# Designing a minibinder against the chaperone Tir

A tyrosine just short of the C-terminus marks one end of the binding site on Tir, a molecular chaperone from an Ignavibacteria bacterium. The site is largely helical, with hydrophobic patches bordered by acidic residues, and the 67-residue minibinder lays two helices across it. All structures and binding effects here come from computation, not experiment.

Target sequence: MQSEQLNIKNLVEEACEILNTKYSVEEDVYLIEVTTEEDNSVEVSIYQSIDSFDVEKIDCTVTIGPIVKNLDLLYTFLKNNFELDYGSFAIINEDGVDLLIMVDSLLLESCSAEDLASVVLYMAEVSHDTEALLMKYS

Starting binder: QVEEYLEEAREQFAEARKALRAFVEELDDDDDDDDDEDDKNEKLIEAIRFWLKLFRERRRKRAARRQ

Backbone model:
């Protein structure tokens, strides 16, 4: 009973029903497919973690693509974070490559399927347009 | 209620995407450019700034409807 009440799987299943889409699982990471345009989808990674206060949370990420170390560009993304309704742009380094990502976190205890669906859709649509821009001017 | 909100959000993204693409096409037409990295970065920054304006406009419209 307690594990079902804090079960990220049920939350993801309900969010996918709301979004009218599907998910898959890889090593405890839920991968929600969001169709943003005809024949174009964004994969949103959802996984359970704990914060520094031992509170259960859901981490949502989208990997967008490689990004150059241009000061004006990075400053512009930082300014953009203030205007976003959900999520934030961030940079991670994987194997020496800087990658632009979007991230957000939700408290597992209080997150509804509707909350998750809204965040997932927003992050997917913003990431889609951002990736298209990065690819065009790469 | 949530489903209606999400459908409206999808339509707003599609509309903004169309506007962004039109802006990007004008950037390319103005600059018959060869592959100067600085020029590409400037165009990318301009496109992202335009994208930022669309977020601001959408946020203001929602705030106005709630008042």
């Amino acid at each position: 009973m307690q594990s079902e009440q804090l079960n990220i799987k049920n939350l993801v299943e309900e969010a996918c029903e709301i979004l009218n889409t599907k998910y898959s699982v890889e090593e405890d990471v839920y991968l929600i497919e969001v169709t943003t345009e005809e024949d174009n989808s964004v994969e949103v990674s959802i996984y359970q973690s704990i914060d520094s206060f031992d509170v259960e949370k859901i981490d949502c990420t989208v990997t967008i693509g490689p990004i150059v170390k241009n000061l004006d560009l990075l400053y512009t993304f930082l300014k953009n974070n203030f205007e976003l309704d959900y999520g934030s742009f961030a940079i991670i380094n994987e194997d020496g490559v800087d990658l632009l990502i979007m991230v957000d976190s939700l408290l597992l205890e209080s997150c509804s399927a509707e909350d998750l669906a809204s965040v997932v859709l927003y992050m997917a649509e913003v990431s889609h347009d951002t990736e298209a821009l990065l690819m065009k001017y790469s | 209620q949530v489903e209606e909100y999400l459908e409206e959000a999808r339509e707003q993204f599609a509309e903004a995407r169309k506007a962004l693409r039109a802006f990007v096409e004008e950037l390319d037409d103005d600059d018959d450019d060869d592959d100067d990295e600085d020029d590409k970065n400037e165009k990318l920054i301009e496109a992202i700034r335009f994208w930022l304006k669309l977020f601001r406009e959408r946020r203001r419209k929602r705030a106005a409807r709630r008042q």

Each design mutates the baseline, the best binder so far, which changes only where stated.

## Design 1

For the R21→H + D28→Q + L52→V variant, predicted binding is essentially unchanged. In helix 1, H21 gives up a salt bridge to target E37, but binder R17 picks one up. Q28, in the loop, swaps a salt bridge to target K136 for a hydrogen bond, and V52 in helix 2 still meets target N80 and E83.

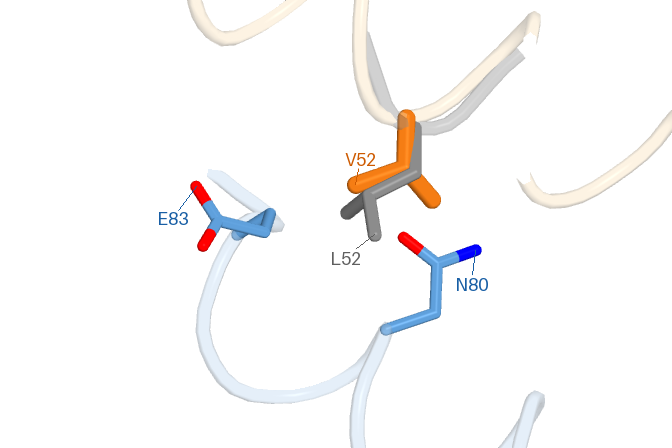
L52→V beside target N80 and E83, with the old side chain gray, the new one orange and target residues blue. Here and below, any dashes link polar atoms that lie close in one sampled model; the text goes by what most predictions agree on, which may be fewer bonds.

## Design 2

The predicted outcome for R17→K + K43→W is a large loss. No reliable pose emerges. Binder R17 had bridged target E125 and D129, while K43 lay against target Y137. Lysine keeps the charge but may lack the reach and forked tip to serve both carboxylates; the bulky tryptophan could also be responsible.

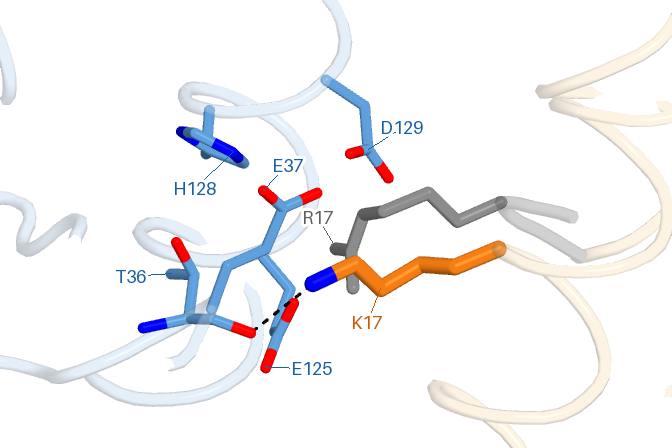
R17→K with target E37, E125, H128 and D129.

## Design 3

As modelled, R17→A + I48→T is a major setback for binding. A17 loses both salt bridges and only grazes target D129. T48 still meets target T76 and F77, but brings a hydroxyl to a largely nonpolar spot. Either change could be costly.

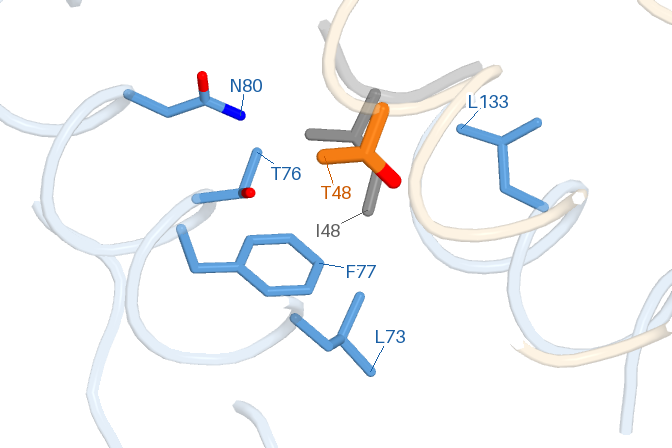
I48→T near target L73, T76, F77 and L133.

## Design 4

Once R21→A + L52→F is made, the binder is expected to grip more tightly, and this becomes the baseline. A21 drops the salt bridge to target E37. F52 keeps leucine's contacts and extends to target L84 and F89, so the ring plausibly fills hydrophobic space that leucine left open.

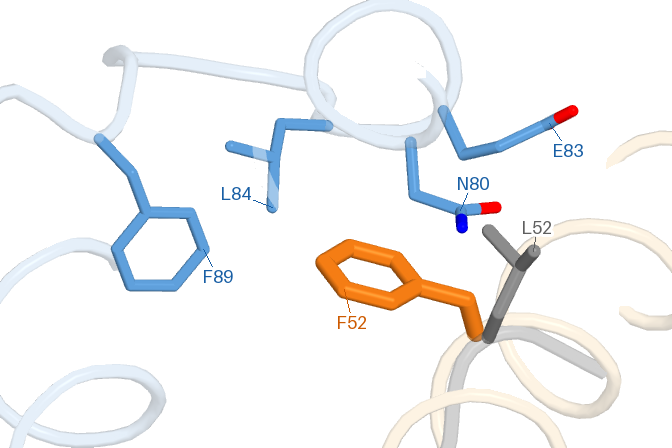
L52→F among target N80, E83, L84 and F89.

## Design 5

Predicted affinity after A9→I + V24→E + D28→E stands above the baseline's, so all three are carried forward. In helix 1, A9 scarcely reached target L121, whereas I9 settles against both L121 and Y122. E24 adds a salt bridge to target K136 and takes over D28's hydrogen bond to target Y137. E28 still pairs with K136. Both the packing and the polar contacts could help.

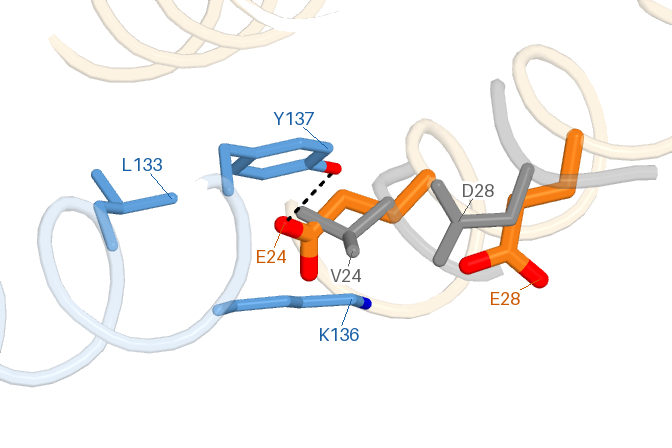
V24→E and D28→E beside target K136 and Y137.

## Design 6

R10→S + A47→R + R59→Q likely makes a much poorer binder. R10 had hydrogen-bonded to the backbone of target T35, rested on L121 and paired with E125; serine is too short for this. Q59 loses the salt bridge to target E83. R47 adds a hydrogen bond to target Y137, apparently too little compensation.

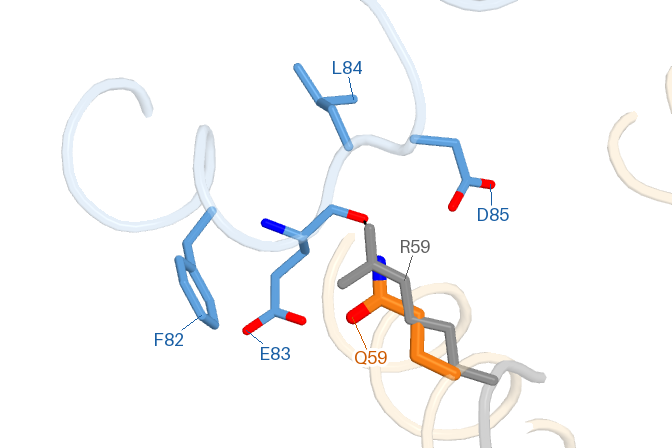
Binder R59→Q near target F82, E83 and D85.

## Design 7

With R49→Q + W51→L, binding probably deteriorates. Position 49 only brushes target T76 either way. W51 had spread across target V126, D129, T130 and L133, while leucine hardly reaches D129, so the missing ring is the likelier cause.

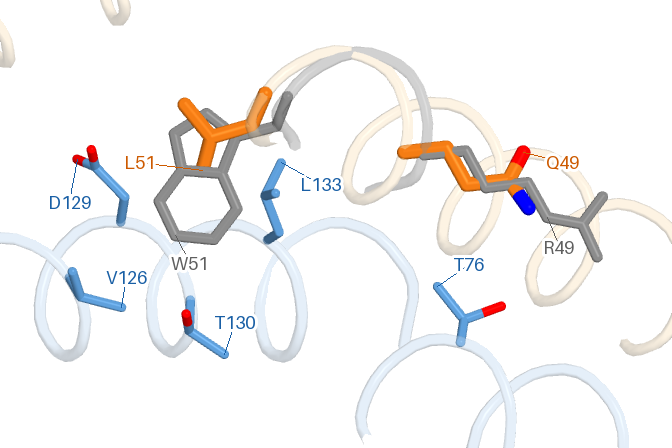
W51→L and R49→Q with target T76, V126, D129, T130 and L133.

## Design 8

The computed outcome for I9→Y + I45→R is a heavy loss. Y9 leaves target L121 for Y86 and hydrogen-bonds to D85. R45 keeps its contacts with target D72 and L73 and hydrogen-bonds to N70. The new bonds may not repay the disturbed packing or the cost of putting a charge against leucine.

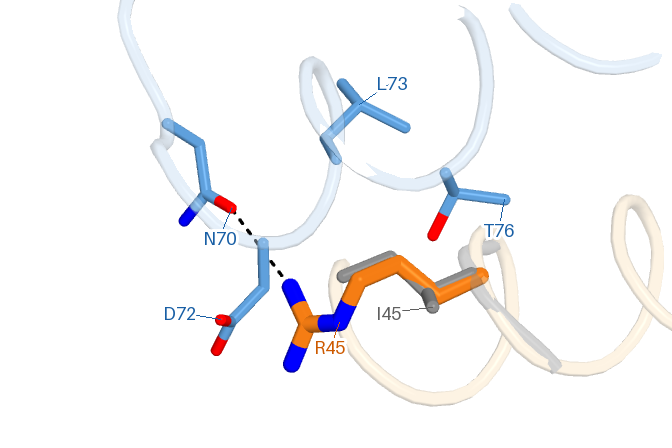
I45→R beside target N70, D72 and L73.

## Design 9

By prediction, I48→F + R49→I + R59→E is a loss for binding. F48 reaches further than isoleucine, to target L73, T130, L133 and L134, but binder W51 loses T130 and L133, which suggests crowding. I49 stays peripheral. E59 gives up the salt bridge to target E83 and sits near the like-charged D85, probably repelling it.

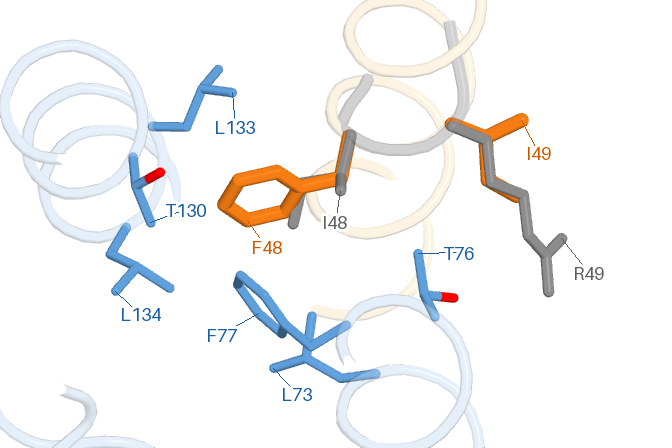
I48→F and R49→I with target T76, F77, T130 and L133.

## Design 10

With E24→V + R59→K in place, the binder should grip about as tightly as the baseline. K59 preserves the salt bridge to target E83. V24 loses the polar bonds to target K136 and Y137 at little apparent cost, hinting that the gain in design 5 owes more to I9.

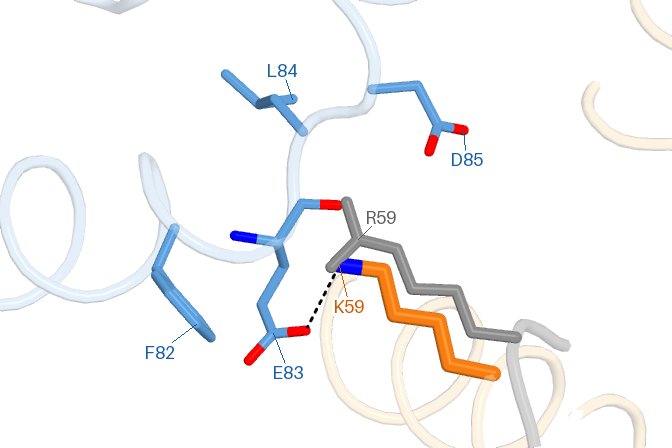
R59→K near target E83 and D85.

## Design 11

Modelled affinity after Y5→P + E42→R + R49→E is level with the baseline's. P5 loses tyrosine's hydrogen bond to target Y86 and its contact with S118, while E49 gains a salt bridge to target K79. Position 42 stays off the interface. The changes may cancel, or each may matter little.

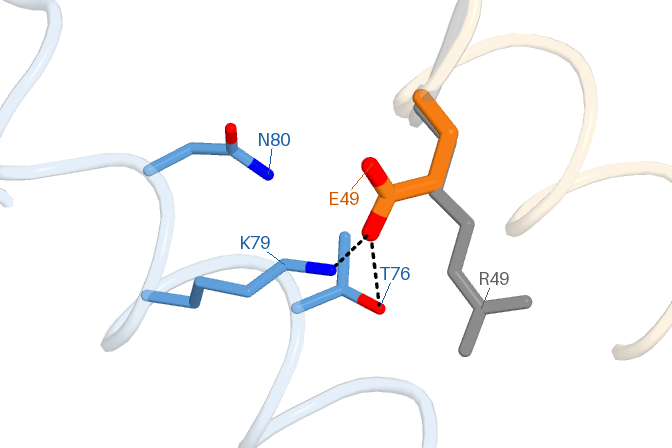
R49→E beside target T76 and K79.

## Design 12

R10→Q + L44→I is likely a far weaker binder. Q10 keeps target L121 but loses the bonds to T35 and E125. In helix 2, L44 had nestled among target L73, L133, L134 and Y137, whereas isoleucine, branching closer to the backbone, retains only Y137. Both losses look damaging.

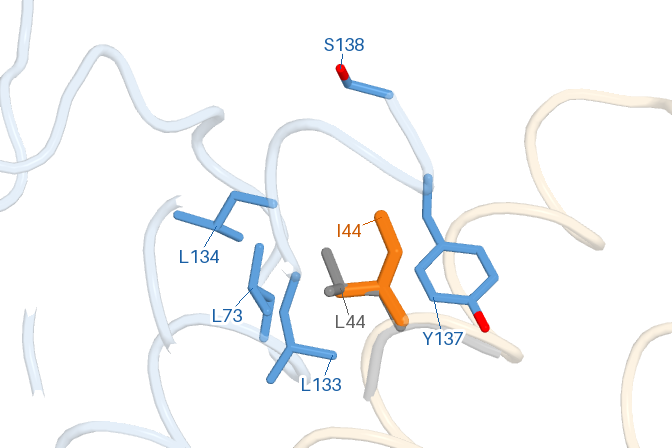
L44→I with target L73, L133, L134 and Y137.

## Design 13

For the E24→V + R49→M variant, binding probably holds steady. V24 again gives up the polar bonds but stays against target K136. M49, like arginine, only skims target T76. Both positions seem tolerant.

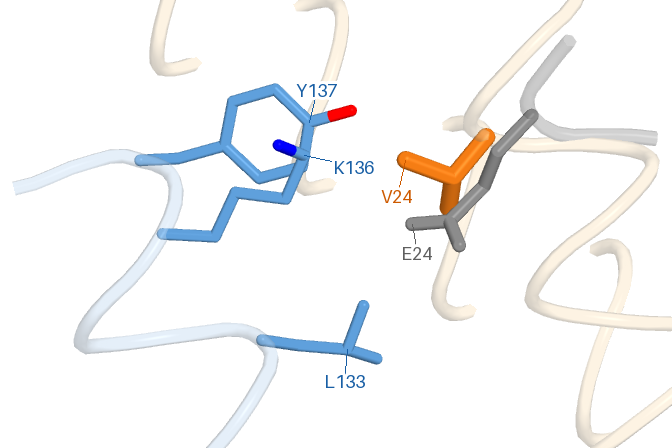
E24→V beside target K136 and Y137.

## Design 14

The modelled result of L6→M + L44→F + R59→L is a severe loss. No dependable pose is found. Phenylalanine may overfill the hollow that held binder L44, and L59 cannot form a salt bridge with target E83. The effect of M6, replacing a leucine against target S118 and L121, cannot be separated.

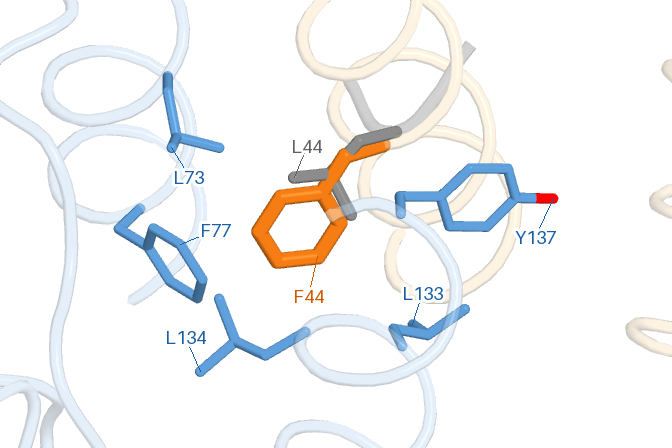
L44→F among target L73, F77, L133 and L134.

## Design 15

In the prediction, K43→Y + L44→R + F52→D badly undermines binding. The complex has no trustworthy arrangement. Y43 replaces a lysine that lay on target Y137. R44 and D52 put charges where nonpolar side chains met target leucines and aromatic rings, which is probably expensive.

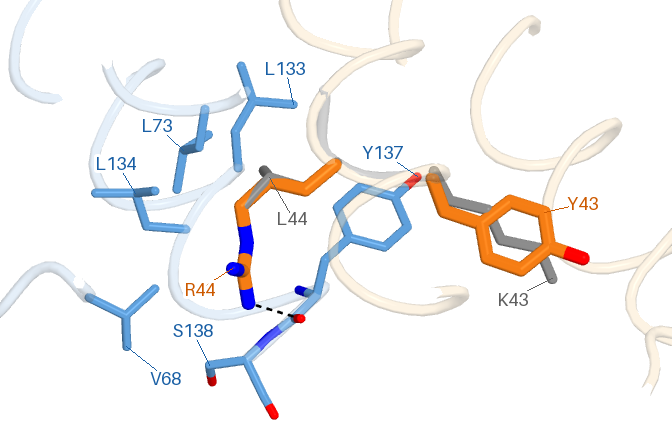
L44→R and K43→Y near target L73, L134 and Y137.

## Design 16

After R10→L + I45→L + F52→Y, the binder is expected to hold far more loosely. L10 keeps only target L121, and L45 loses target L73. Y52 shifts from target L84 and F89 toward K79 and E83, perhaps because its hydroxyl prefers polar company. The loss of R10's polar bonds is a recurring suspect.

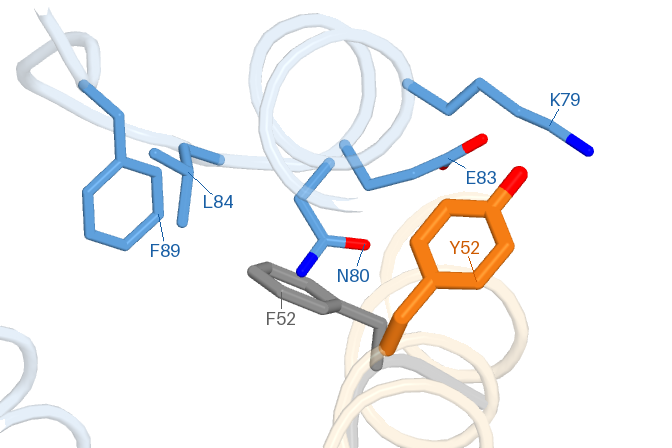
F52→Y with target K79, E83, L84 and F89.

## Design 17

Computed affinity after I9→W + R59→N falls below the baseline's. Like tyrosine earlier, W9 leaves target L121 for Y86, suggesting that large rings fit differently here. N59 hydrogen-bonds to target E83 but cannot replace the salt bridge.

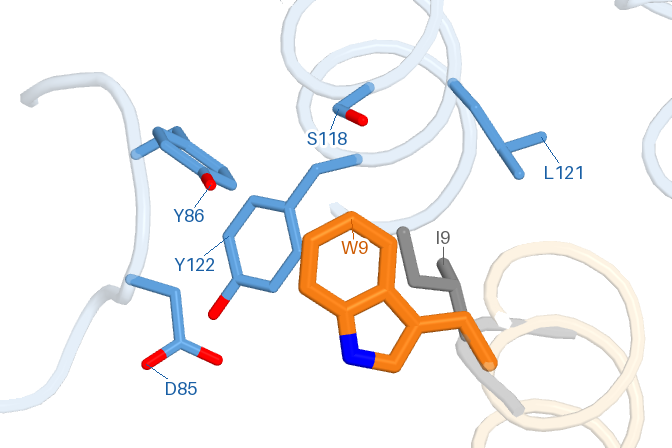
I9→W among target Y86, S118, L121 and Y122.

## Design 18

F13→Y + L44→R probably binds much more poorly. No convincing pose is obtained. Y13 adds a hydroxyl to a ring that rested on target Y122, E125 and V126. R44 again brings a charge to a leucine-lined hollow and could explain the result alone, so Y13 remains hard to judge.

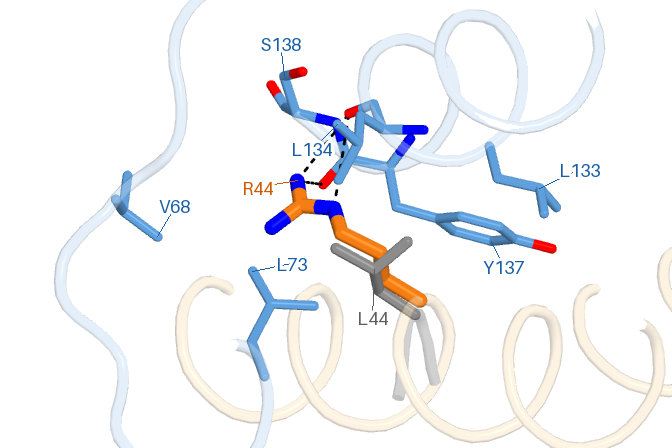
L44→R facing target L73, L133, L134 and Y137.

## Design 19

For the Q1→N + N41→M + I48→L variant, binding probably improves, and it becomes the baseline. Position 1 stays clear of the target. N41 only grazed target N70, while M41 rests on N70 and L73. L48 keeps target F77 and trades T76 for L133, as binder F52 moves onto T76 and F77 and off L84. Better hydrophobic packing along helix 2 is a plausible explanation.

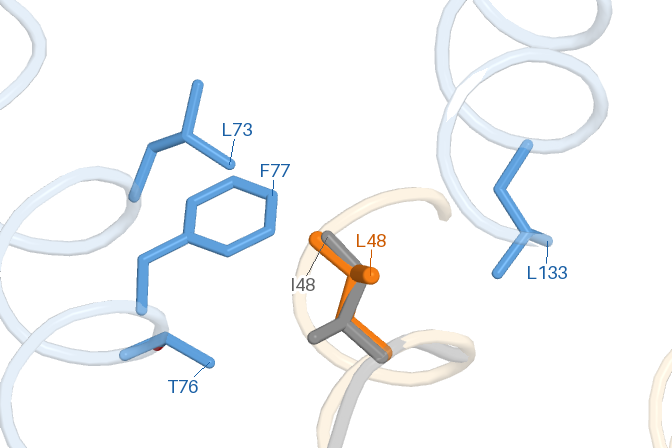
I48→L with target L73, T76, F77 and L133.

## The resulting binder

Design 19 is the best overall and includes the mutations of designs 4 and 5. It is predicted to bind far better than the starting binder, with a confidently modelled interface.

Final binder: NVEEYLEEIREQFAEARKALAAFEEELEDDDDDDDDEDDKMEKLIEALRFWFKLFRERRRKRAARRQ

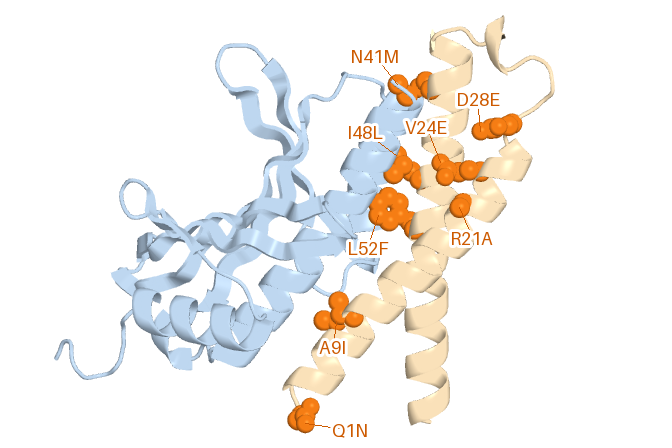
The final complex, with the target pale blue, the binder pale orange and side chains that differ from the start as orange spheres.

## What the target wants

Mutations came in groups, so individual preferences are inferences.

The predictions favor a closely fitted hydrophobic face on binder helix 2: leucine at 44 among target L73, L133, L134 and Y137, a broad tryptophan at 51, phenylalanine at 52 reaching target F89, and methionine at 41 together with leucine at 48. On helix 1, they favor isoleucine at 9 against target L121 and Y122, beside the retained F13.

Around this core, the models favor positive charges facing the target's acids. Binder R10 pairs with target E125, binder R17 with target E37, E125 and D129, and either arginine or lysine at 59 with target E83. Binder positions 21, 24, 28 and 49 appear more forgiving.

The predictions argue against replacing binder R10, R17 or L44, shrinking W51, removing the positive charge at 59, placing large rings at 9, or introducing polar groups into the hydrophobic face. Extra hydrogen bonds do not appear to make up for lost packing or lost central salt bridges.